Designing a minibinder for HypA

The target is HypA, a bacterial hydrogenase maturation factor that helps deliver nickel. Its site combines a helix face with neighboring strands.

Target sequence: MHELPLTKSILEMAIKYAQRTDSRKVVTIVLRLGALRDIKKEWIQHYFNYISKGTIAEDAEILIIPDPIVCRCNDCGKDFEIDRDGYACEEILCPNCSTRNYTLISGTKFQIEGIEVI

Starting binder, 66 residues: SRRELIRFLERMIRHYRRRGERAVARWLRRLLRRARAGEEVRAFTRYEDEAGNTRQRFFSIRPGDQ

Modelled complex:
Amino acid sequence: MHELPLTKSILEMAIKYAQRTDSRKVVTIVLRLGALRDIKKEWIQHYFNYISKGTIAEDAEILIIPDPIVCRCNDCGKDFEIDRDGYACEEILCPNCSTRNYTLISGTKFQIEGIEVI
Amino acid sequence: SRRELIRFLERMIRHYRRRGERAVARWLRRLLRRARAGEEVRAFTRYEDEAGNTRQRFFSIRPGDQ
């Protein structure tokens, strides 16, 4: 589980935010999660519940927004999305020009999109 | 203001529903119901403005606030 430090940093940021706003509890954290990160959302919530015990963020609900895998074709300039399971097709090609010449432009985010406090 | 928060939440709910983000839209609807009921709403969110820039907005509306 290579994403443990990132989950800890989310907790730390949420606590800091609540403290700066004189809030007494973190209720919800909205997290943007890249499809290329090998993390299950159930694992994130479970680990967060464990590390948040005794803090003002204890058991805050984690809501996930996916950050899809998007590539930009270097030959035609069009963007195209591929799903996480990539191997449903033997070969991933630009749908417009069938080249393998493309660059990844999204799919790796791990960041807070929103926080609800009280 | 409470009215500004309500209009912002309505806009963000439409945005996330168009993108198929049901869980986030549901969360925002809960905030909207509380805002309309005159209840406390305290939240931070990121959003994209009309020029495409990422912005952050914090809302702190207490009971009785306009």

The binder's first strand, including R42, F44 and R46, pairs with target strand residues E113 to V117, while its second helix rests W27 against target T28, V30, L63 and E116. All structures and binding effects here are computed predictions, not measurements. Each variant modifies the best design so far, called the reference, and is compared with it. Changes always refer to the binder.

R42K+R46F+A51G leaves predicted binding about the same. K42 keeps the hydrogen bond to target S23 but loses arginine's contacts with T21 and I118. F46 trades a side-chain hydrogen bond to the target I112 backbone for packing against Y17, I112 and I115. Loop position 51 makes no lasting contact. Gains and losses may cancel, and the starting design remains the reference.

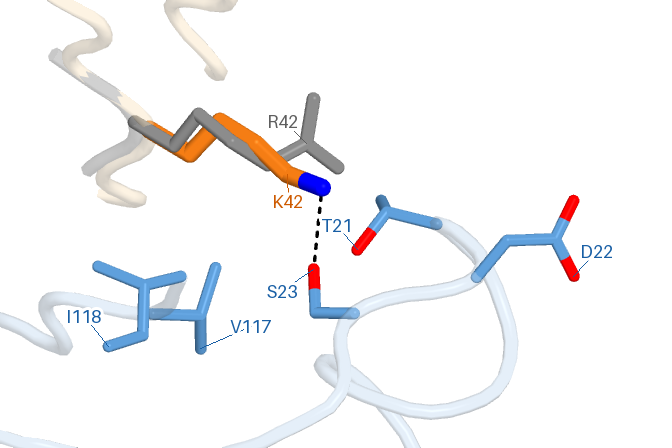
R42K beside target T21, S23 and I118, with the old side chain gray, the new one orange and target residues blue. Throughout, dashed lines are the polar contacts of just the one model drawn; some don't hold up in repeat predictions, and the text doesn't count them.

With E21Q+R34M+F44R, predicted binding is much weaker, and the model cannot place the binder reliably. Methionine cannot form the salt bridge from R34 to target E116, and arginine brings a charge to where F44 lay against target Y17 and I115. Either could matter, as could the loop change beside target P66.

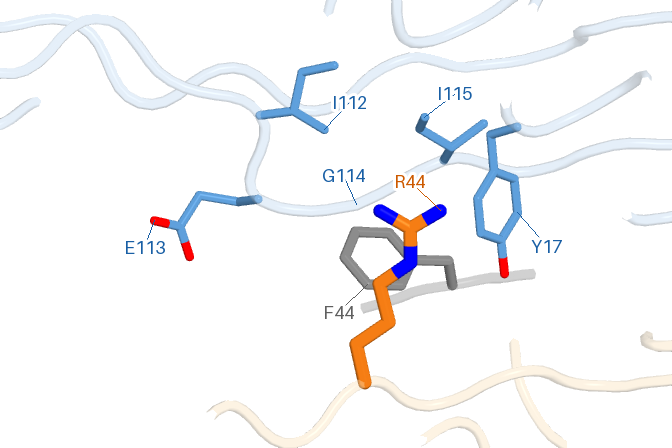
F44R, overlaid on the reference pose, near target Y17 and I115.

R30V+R34F+F44D is far less likely to bind, by the model. No dependable pose emerges. The second helix gives up the arginines that paired with target E61 and E116, and a short, acidic aspartate seems ill suited to the largely nonpolar surface under F44.

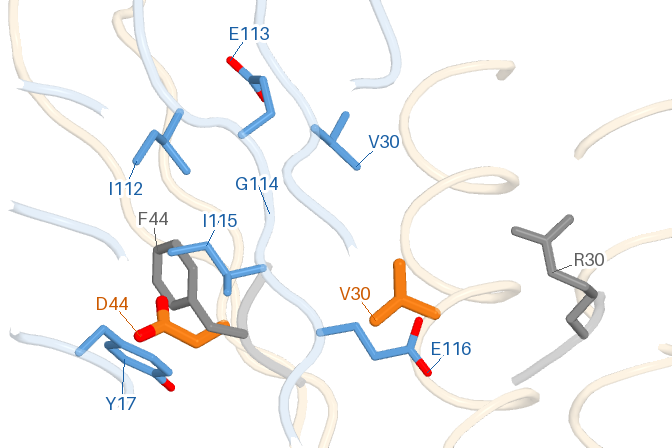
F44D and R30V, overlaid on the reference pose, near target Y17, V30 and I115.

The modelled interface deteriorates with E40L+R42I. Loop residue E40 only grazed target I118, whereas R42 hydrogen-bonded to target S23 and the T21 backbone. Isoleucine's side chain can do neither, a plausible cause, though the pose is too uncertain to confirm it.

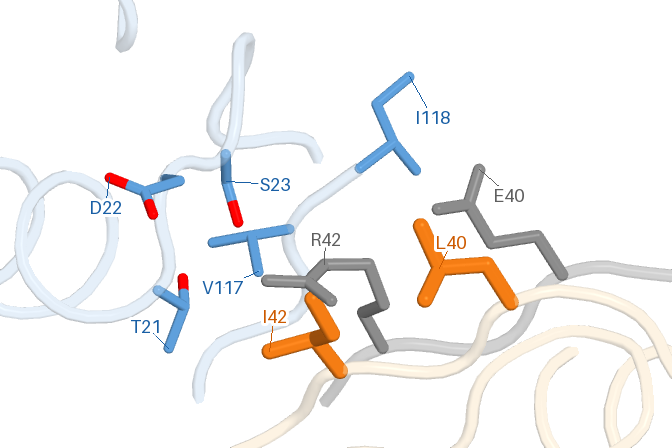
R42I and E40L near target T21, S23 and I118.

W27Y+L31K+R42V makes predicted binding much weaker and leaves the placement unresolved. Tyrosine offers less surface than W27 spread over target T28, V30 and L63. Lysine replaces a leucine that leaned on target E116, and valine lacks the hydrogen-bonding tip of R42. Their separate effects are unknown.

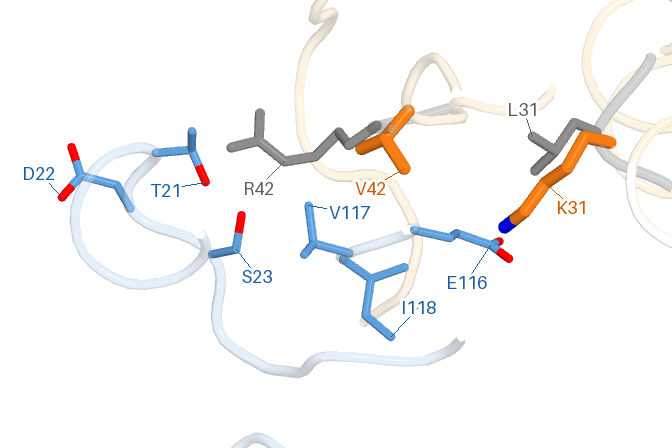
R42V and L31K, overlaid on the reference pose, near target S23, E116 and V117.

For E21R+R30Q+R42Q, the modelled interface deteriorates sharply, with no trustworthy pose. The charge beside target P66 is reversed, and the salt bridge to target E61 is no longer possible. Glutamine at 42 is still polar but may be too short to reach target T21 and S23 as arginine did.

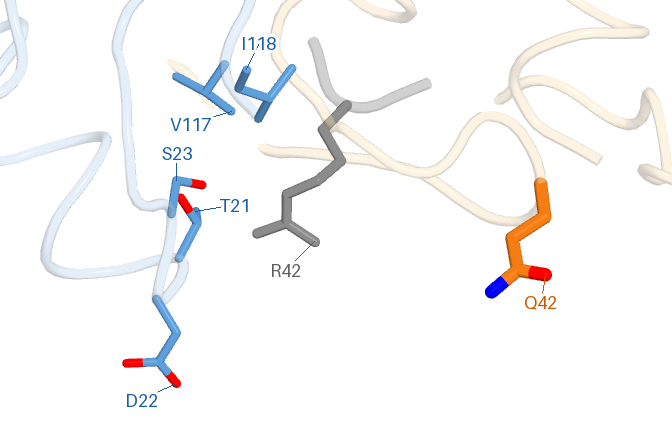
R42Q, overlaid on the reference pose, near target T21 and S23.

Y16A+L31P+R46M is much less likely to bind, by the model, which finds no settled arrangement. Alanine removes the ring that touched target I65, and methionine cannot repeat the side-chain hydrogen bond to target I112. Proline at 31 may also distort the helix carrying W27 and R34.

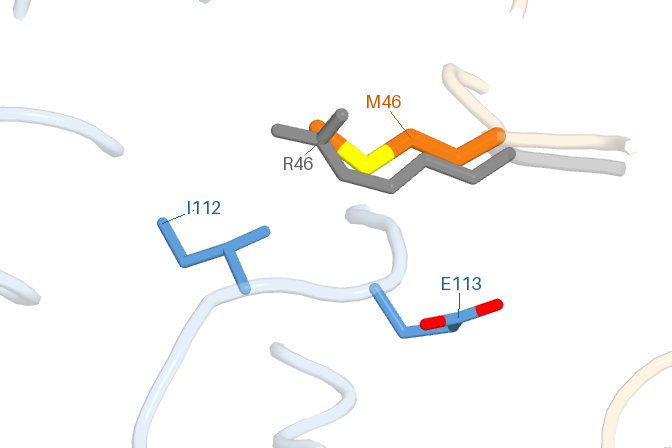
R46M beside target I112 and E113.

Predicted binding is weaker with R42H+F44N, and the pose is uncertain. Both changes shrink side chains on the pairing strand. Histidine probably falls short of target S23, while polar asparagine offers target Y17 and I115 little nonpolar surface.

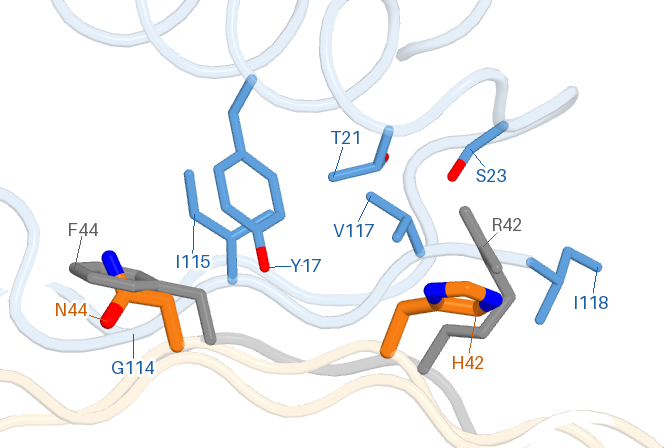
R42H and F44N near target Y17, S23 and I115.

With R34D+F58Y, the modelled interface deteriorates and cannot be located with confidence. Aspartate replaces the positive partner of target E116 with a likely repulsive charge. On the second strand, tyrosine adds a hydroxyl to the ring that met target Y17 and T21. None of the variants so far displaces the starting design.

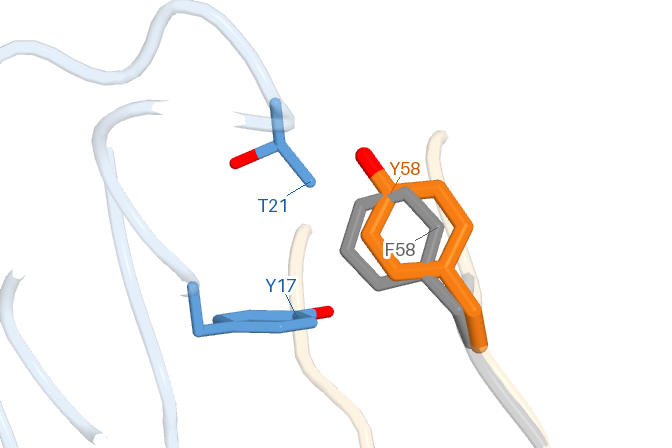
F58Y beside target Y17 and T21.

F44W+R46P makes predicted binding stronger. The larger W44 keeps the backbone pairing with target I115, extends over R20 and T21 on the target helix, and hydrogen-bonds to the backbone of Y17. Binder Q56 also gains a hydrogen bond to Y17. Proline, lacking a backbone NH, loses the pairing with target E113, so tryptophan is the likelier source of the gain. Both changes enter the reference.

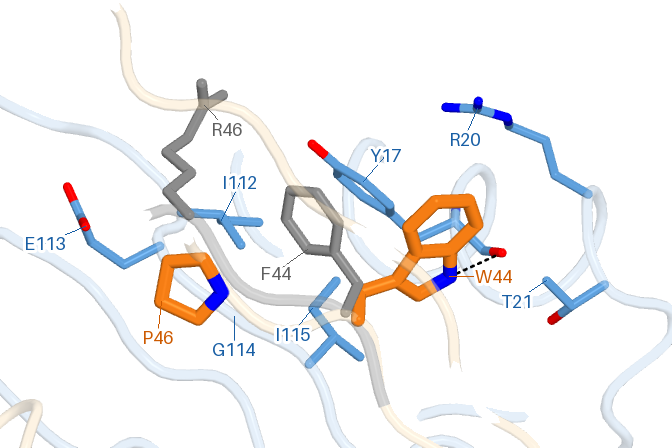
F44W and R46P near target Y17, R20, T21 and E113.

A35L+R42K+F58Y is less likely to bind, by the model. K42 again keeps target S23 while losing T21 and I118, and Y58 moves from target T21 and V117 to Y17. W44 also loses its hydrogen bond to Y17, while L35 forms no stable contact. Since lysine appeared earlier without a net cost, these losses may act together.

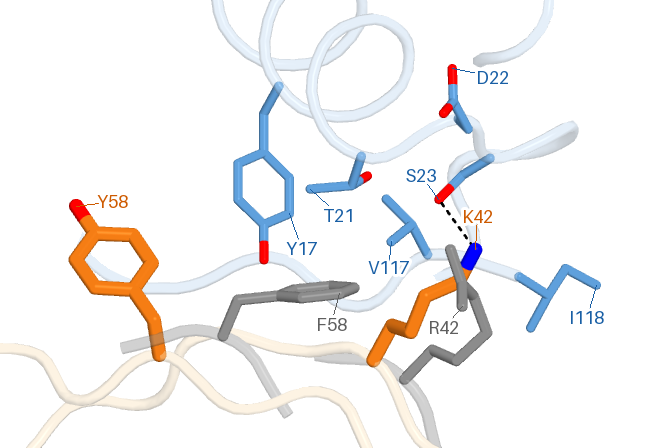
R42K and F58Y near target Y17, T21, S23 and V117.

Under I13L+R62S, predicted binding is far weaker, and no reliable pose is found. Neither position, in the first helix and a loop respectively, touched the target consistently, so the contacts do not explain this. An effect on the binder's own fold is possible.

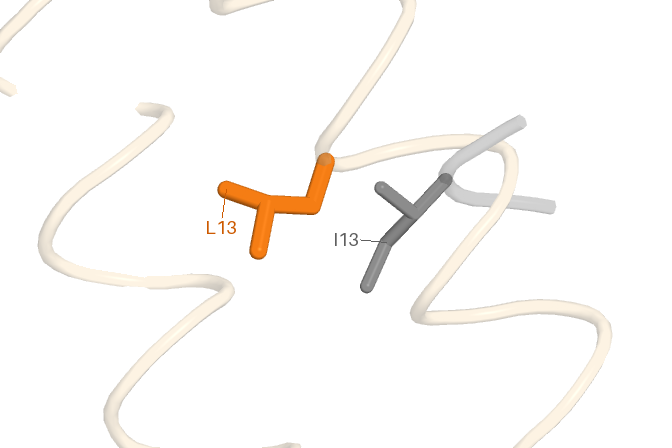
I13L, with no target residue close enough to draw.

The modelled interface deteriorates greatly with E40D+R42L+F58Y, and the binder shifts. L42 retains backbone pairing with target V117 and touches T21, but the hydrogen bonds to T21 and S23 vanish. D40 and Y58 make no persistent contact. This end of the sheet apparently needs more than backbone pairing to hold its position.

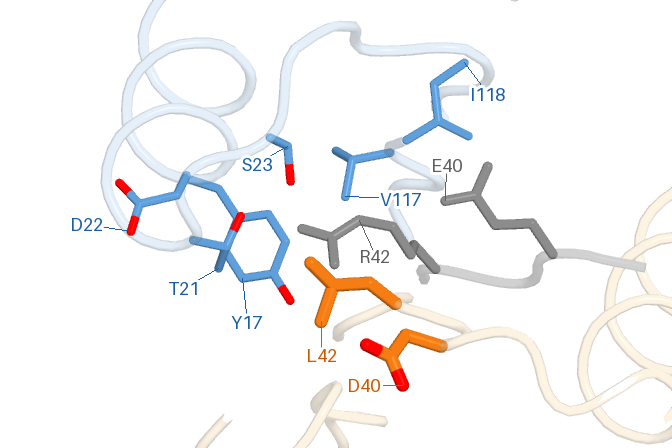
R42L and E40D near target T21, S23 and V117.

W44F+T54I gives much weaker predicted binding. Phenylalanine still meets target Y17 and I115 but gives up R20, T21 and the hydrogen bond to the Y17 backbone. Position 54 only brushes target E113 before and after. This supports the value of tryptophan, although the reversal is not tested alone.

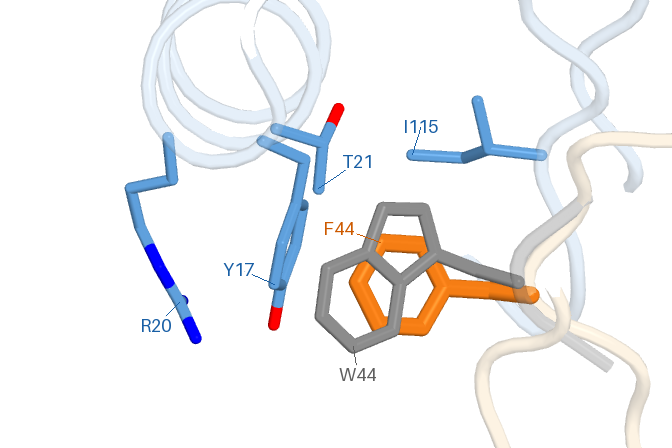
W44F beside target Y17, R20, T21 and I115.

E21D+A23E+R29E is more likely to bind, by the model. D21 preserves the salt bridge that E21 makes with target R32 in the reference, E23 lies against target I65 as alanine did, and E29 stays clear of the target. The contacts offer no clear explanation, especially as binder R19 now approaches the like-charged R32. Added acidic residues might stabilize this arginine-rich binder. All three changes carry forward.

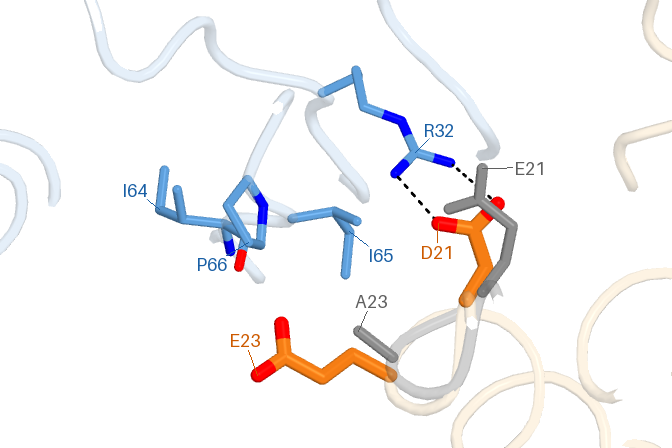
E21D and A23E near target R32, I65 and P66.

With H15Y+T45F+P46F, the modelled interface improves. F46 restores backbone pairing with target E113 and settles among M13, Y17, I112 and I115, a largely hydrophobic patch between helix and strand. Binder Y16 and W27 gain hydrogen bonds to target E113 and E116, respectively. Y15 has no regular contact and F45 only skims E113, which points to F46. That residue brought no net gain in the first variant, but there it replaced arginine and had different neighbors. This variant becomes the reference.

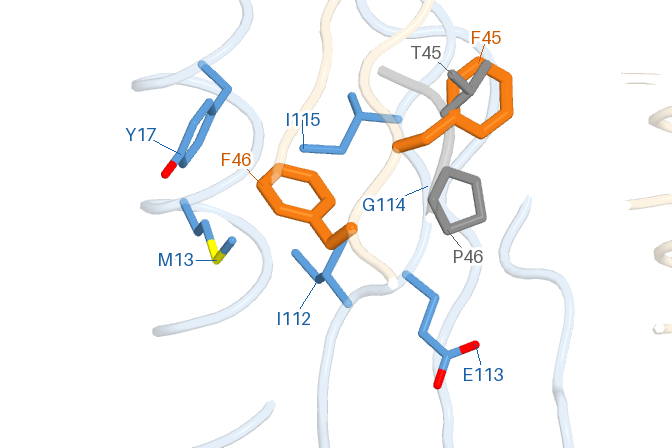
P46F and T45F near target M13, Y17, I112, E113 and I115.

Predicted binding is weaker for F45V+F46L+F58Q. L46 still pairs with target E113 but no longer reaches M13, Y17, I112 or I115, while V45 remains marginal. Q58 exchanges target T21 and V117 for Y17, and W44 slips toward the target strand, losing its hydrogen bond to Y17. The rings at 46 and 58 may help hold the tryptophan in place.

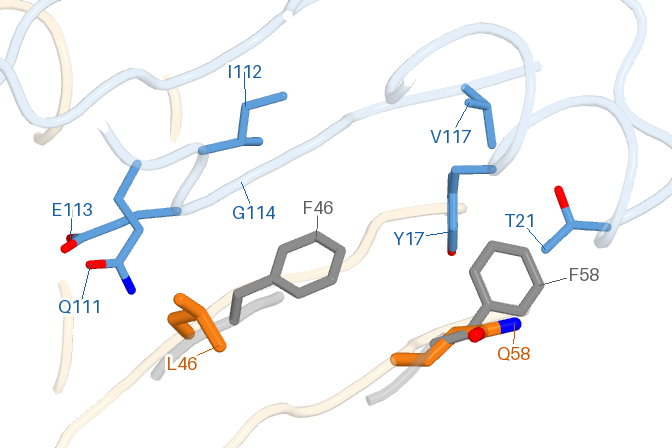
F46L and F58Q near target Y17, T21, I112 and V117.

L31D+R42M+F58M is far less likely to bind, by the model, and its pose is undetermined. Aspartate puts a negative charge where leucine touched target E116, probably causing repulsion. The methionines remove both the hydrogen-bonding group at 42 and the ring against target T21 and V117.

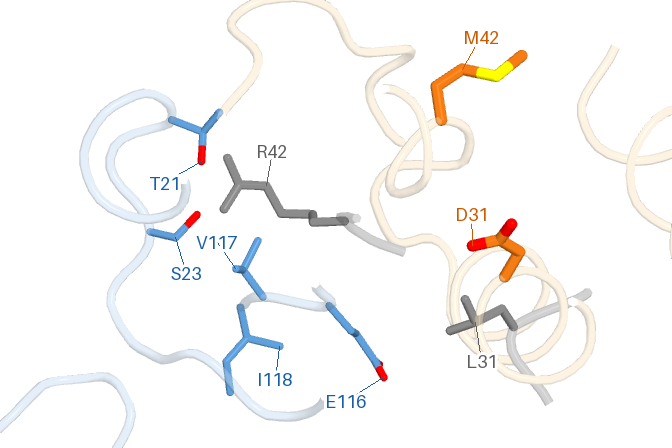
R42M and L31D, overlaid on the reference pose, near target T21, S23 and E116.

With Y16R+R42M+F46L, the modelled interface deteriorates. R16 replaces a hydrogen bond to target E113 with a salt bridge and touches I65, but also sits near the positive R32. M42 loses the hydrogen bonds to target T21 and S23. L46 keeps target Y17 and E113 but misses M13, I112 and I115. The new salt bridge apparently cannot offset these losses, and the reference stands.

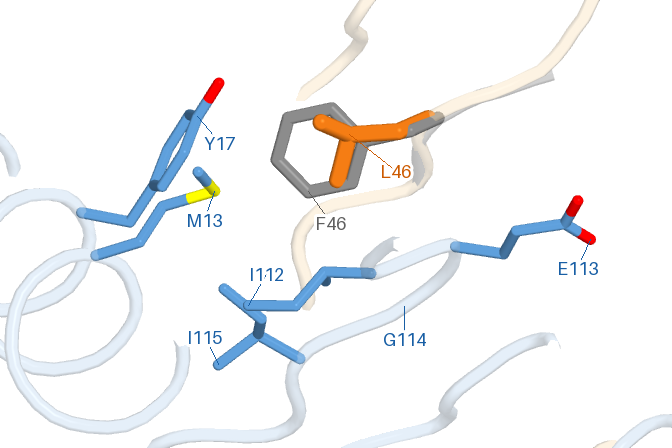
F46L near target M13, Y17, I112 and I115.

The best design overall carries H15Y+E21D+A23E+R29E+F44W+T45F+R46F relative to the start. Its predicted binding is much stronger, and its interface is modelled with confidence.

Final sequence: SRRELIRFLERMIRYYRRRGDREVARWLERLLRRARAGEEVRAWFFYEDEAGNTRQRFFSIRPGDQ

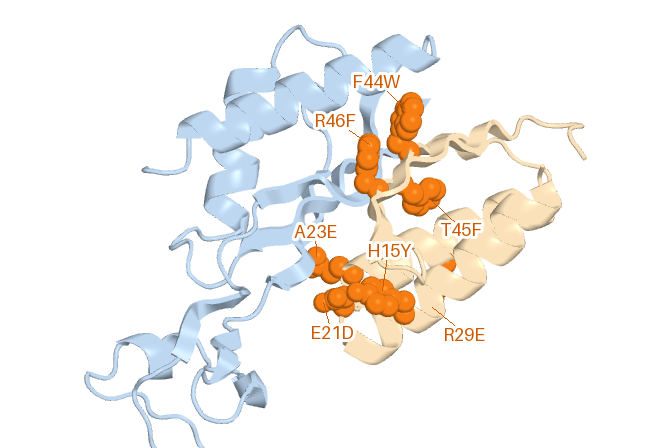
The final complex, with the target pale blue, the binder pale orange and side chains that differ from the start as orange spheres.

For this target, the predictions favor a binder strand whose positions 42, 44 and 46 pair with the backbone of target V117, I115 and E113. Position 42 appears to suit arginine, long enough to hydrogen-bond to target T21 and S23. Position 44 favors tryptophan against target Y17, R20 and T21, and position 46 favors phenylalanine in the patch around target M13 and I112. On the second strand, F58 covers target T21 and V117, and Q56 hydrogen-bonds to Y17.

From the helices, the favored design sets V24 and W27 on the nonpolar surface around target V30, surrounds target E116 with W27, L31 and a positive R34, and offers target E113 a hydrogen bond from Y16. The predictions argue against acidic residues facing E116, shorter or nonpolar side chains at 42, small or charged ones at 44, and leucine in place of the ring at 46. Because changes always come in groups, each of these preferences remains an inference.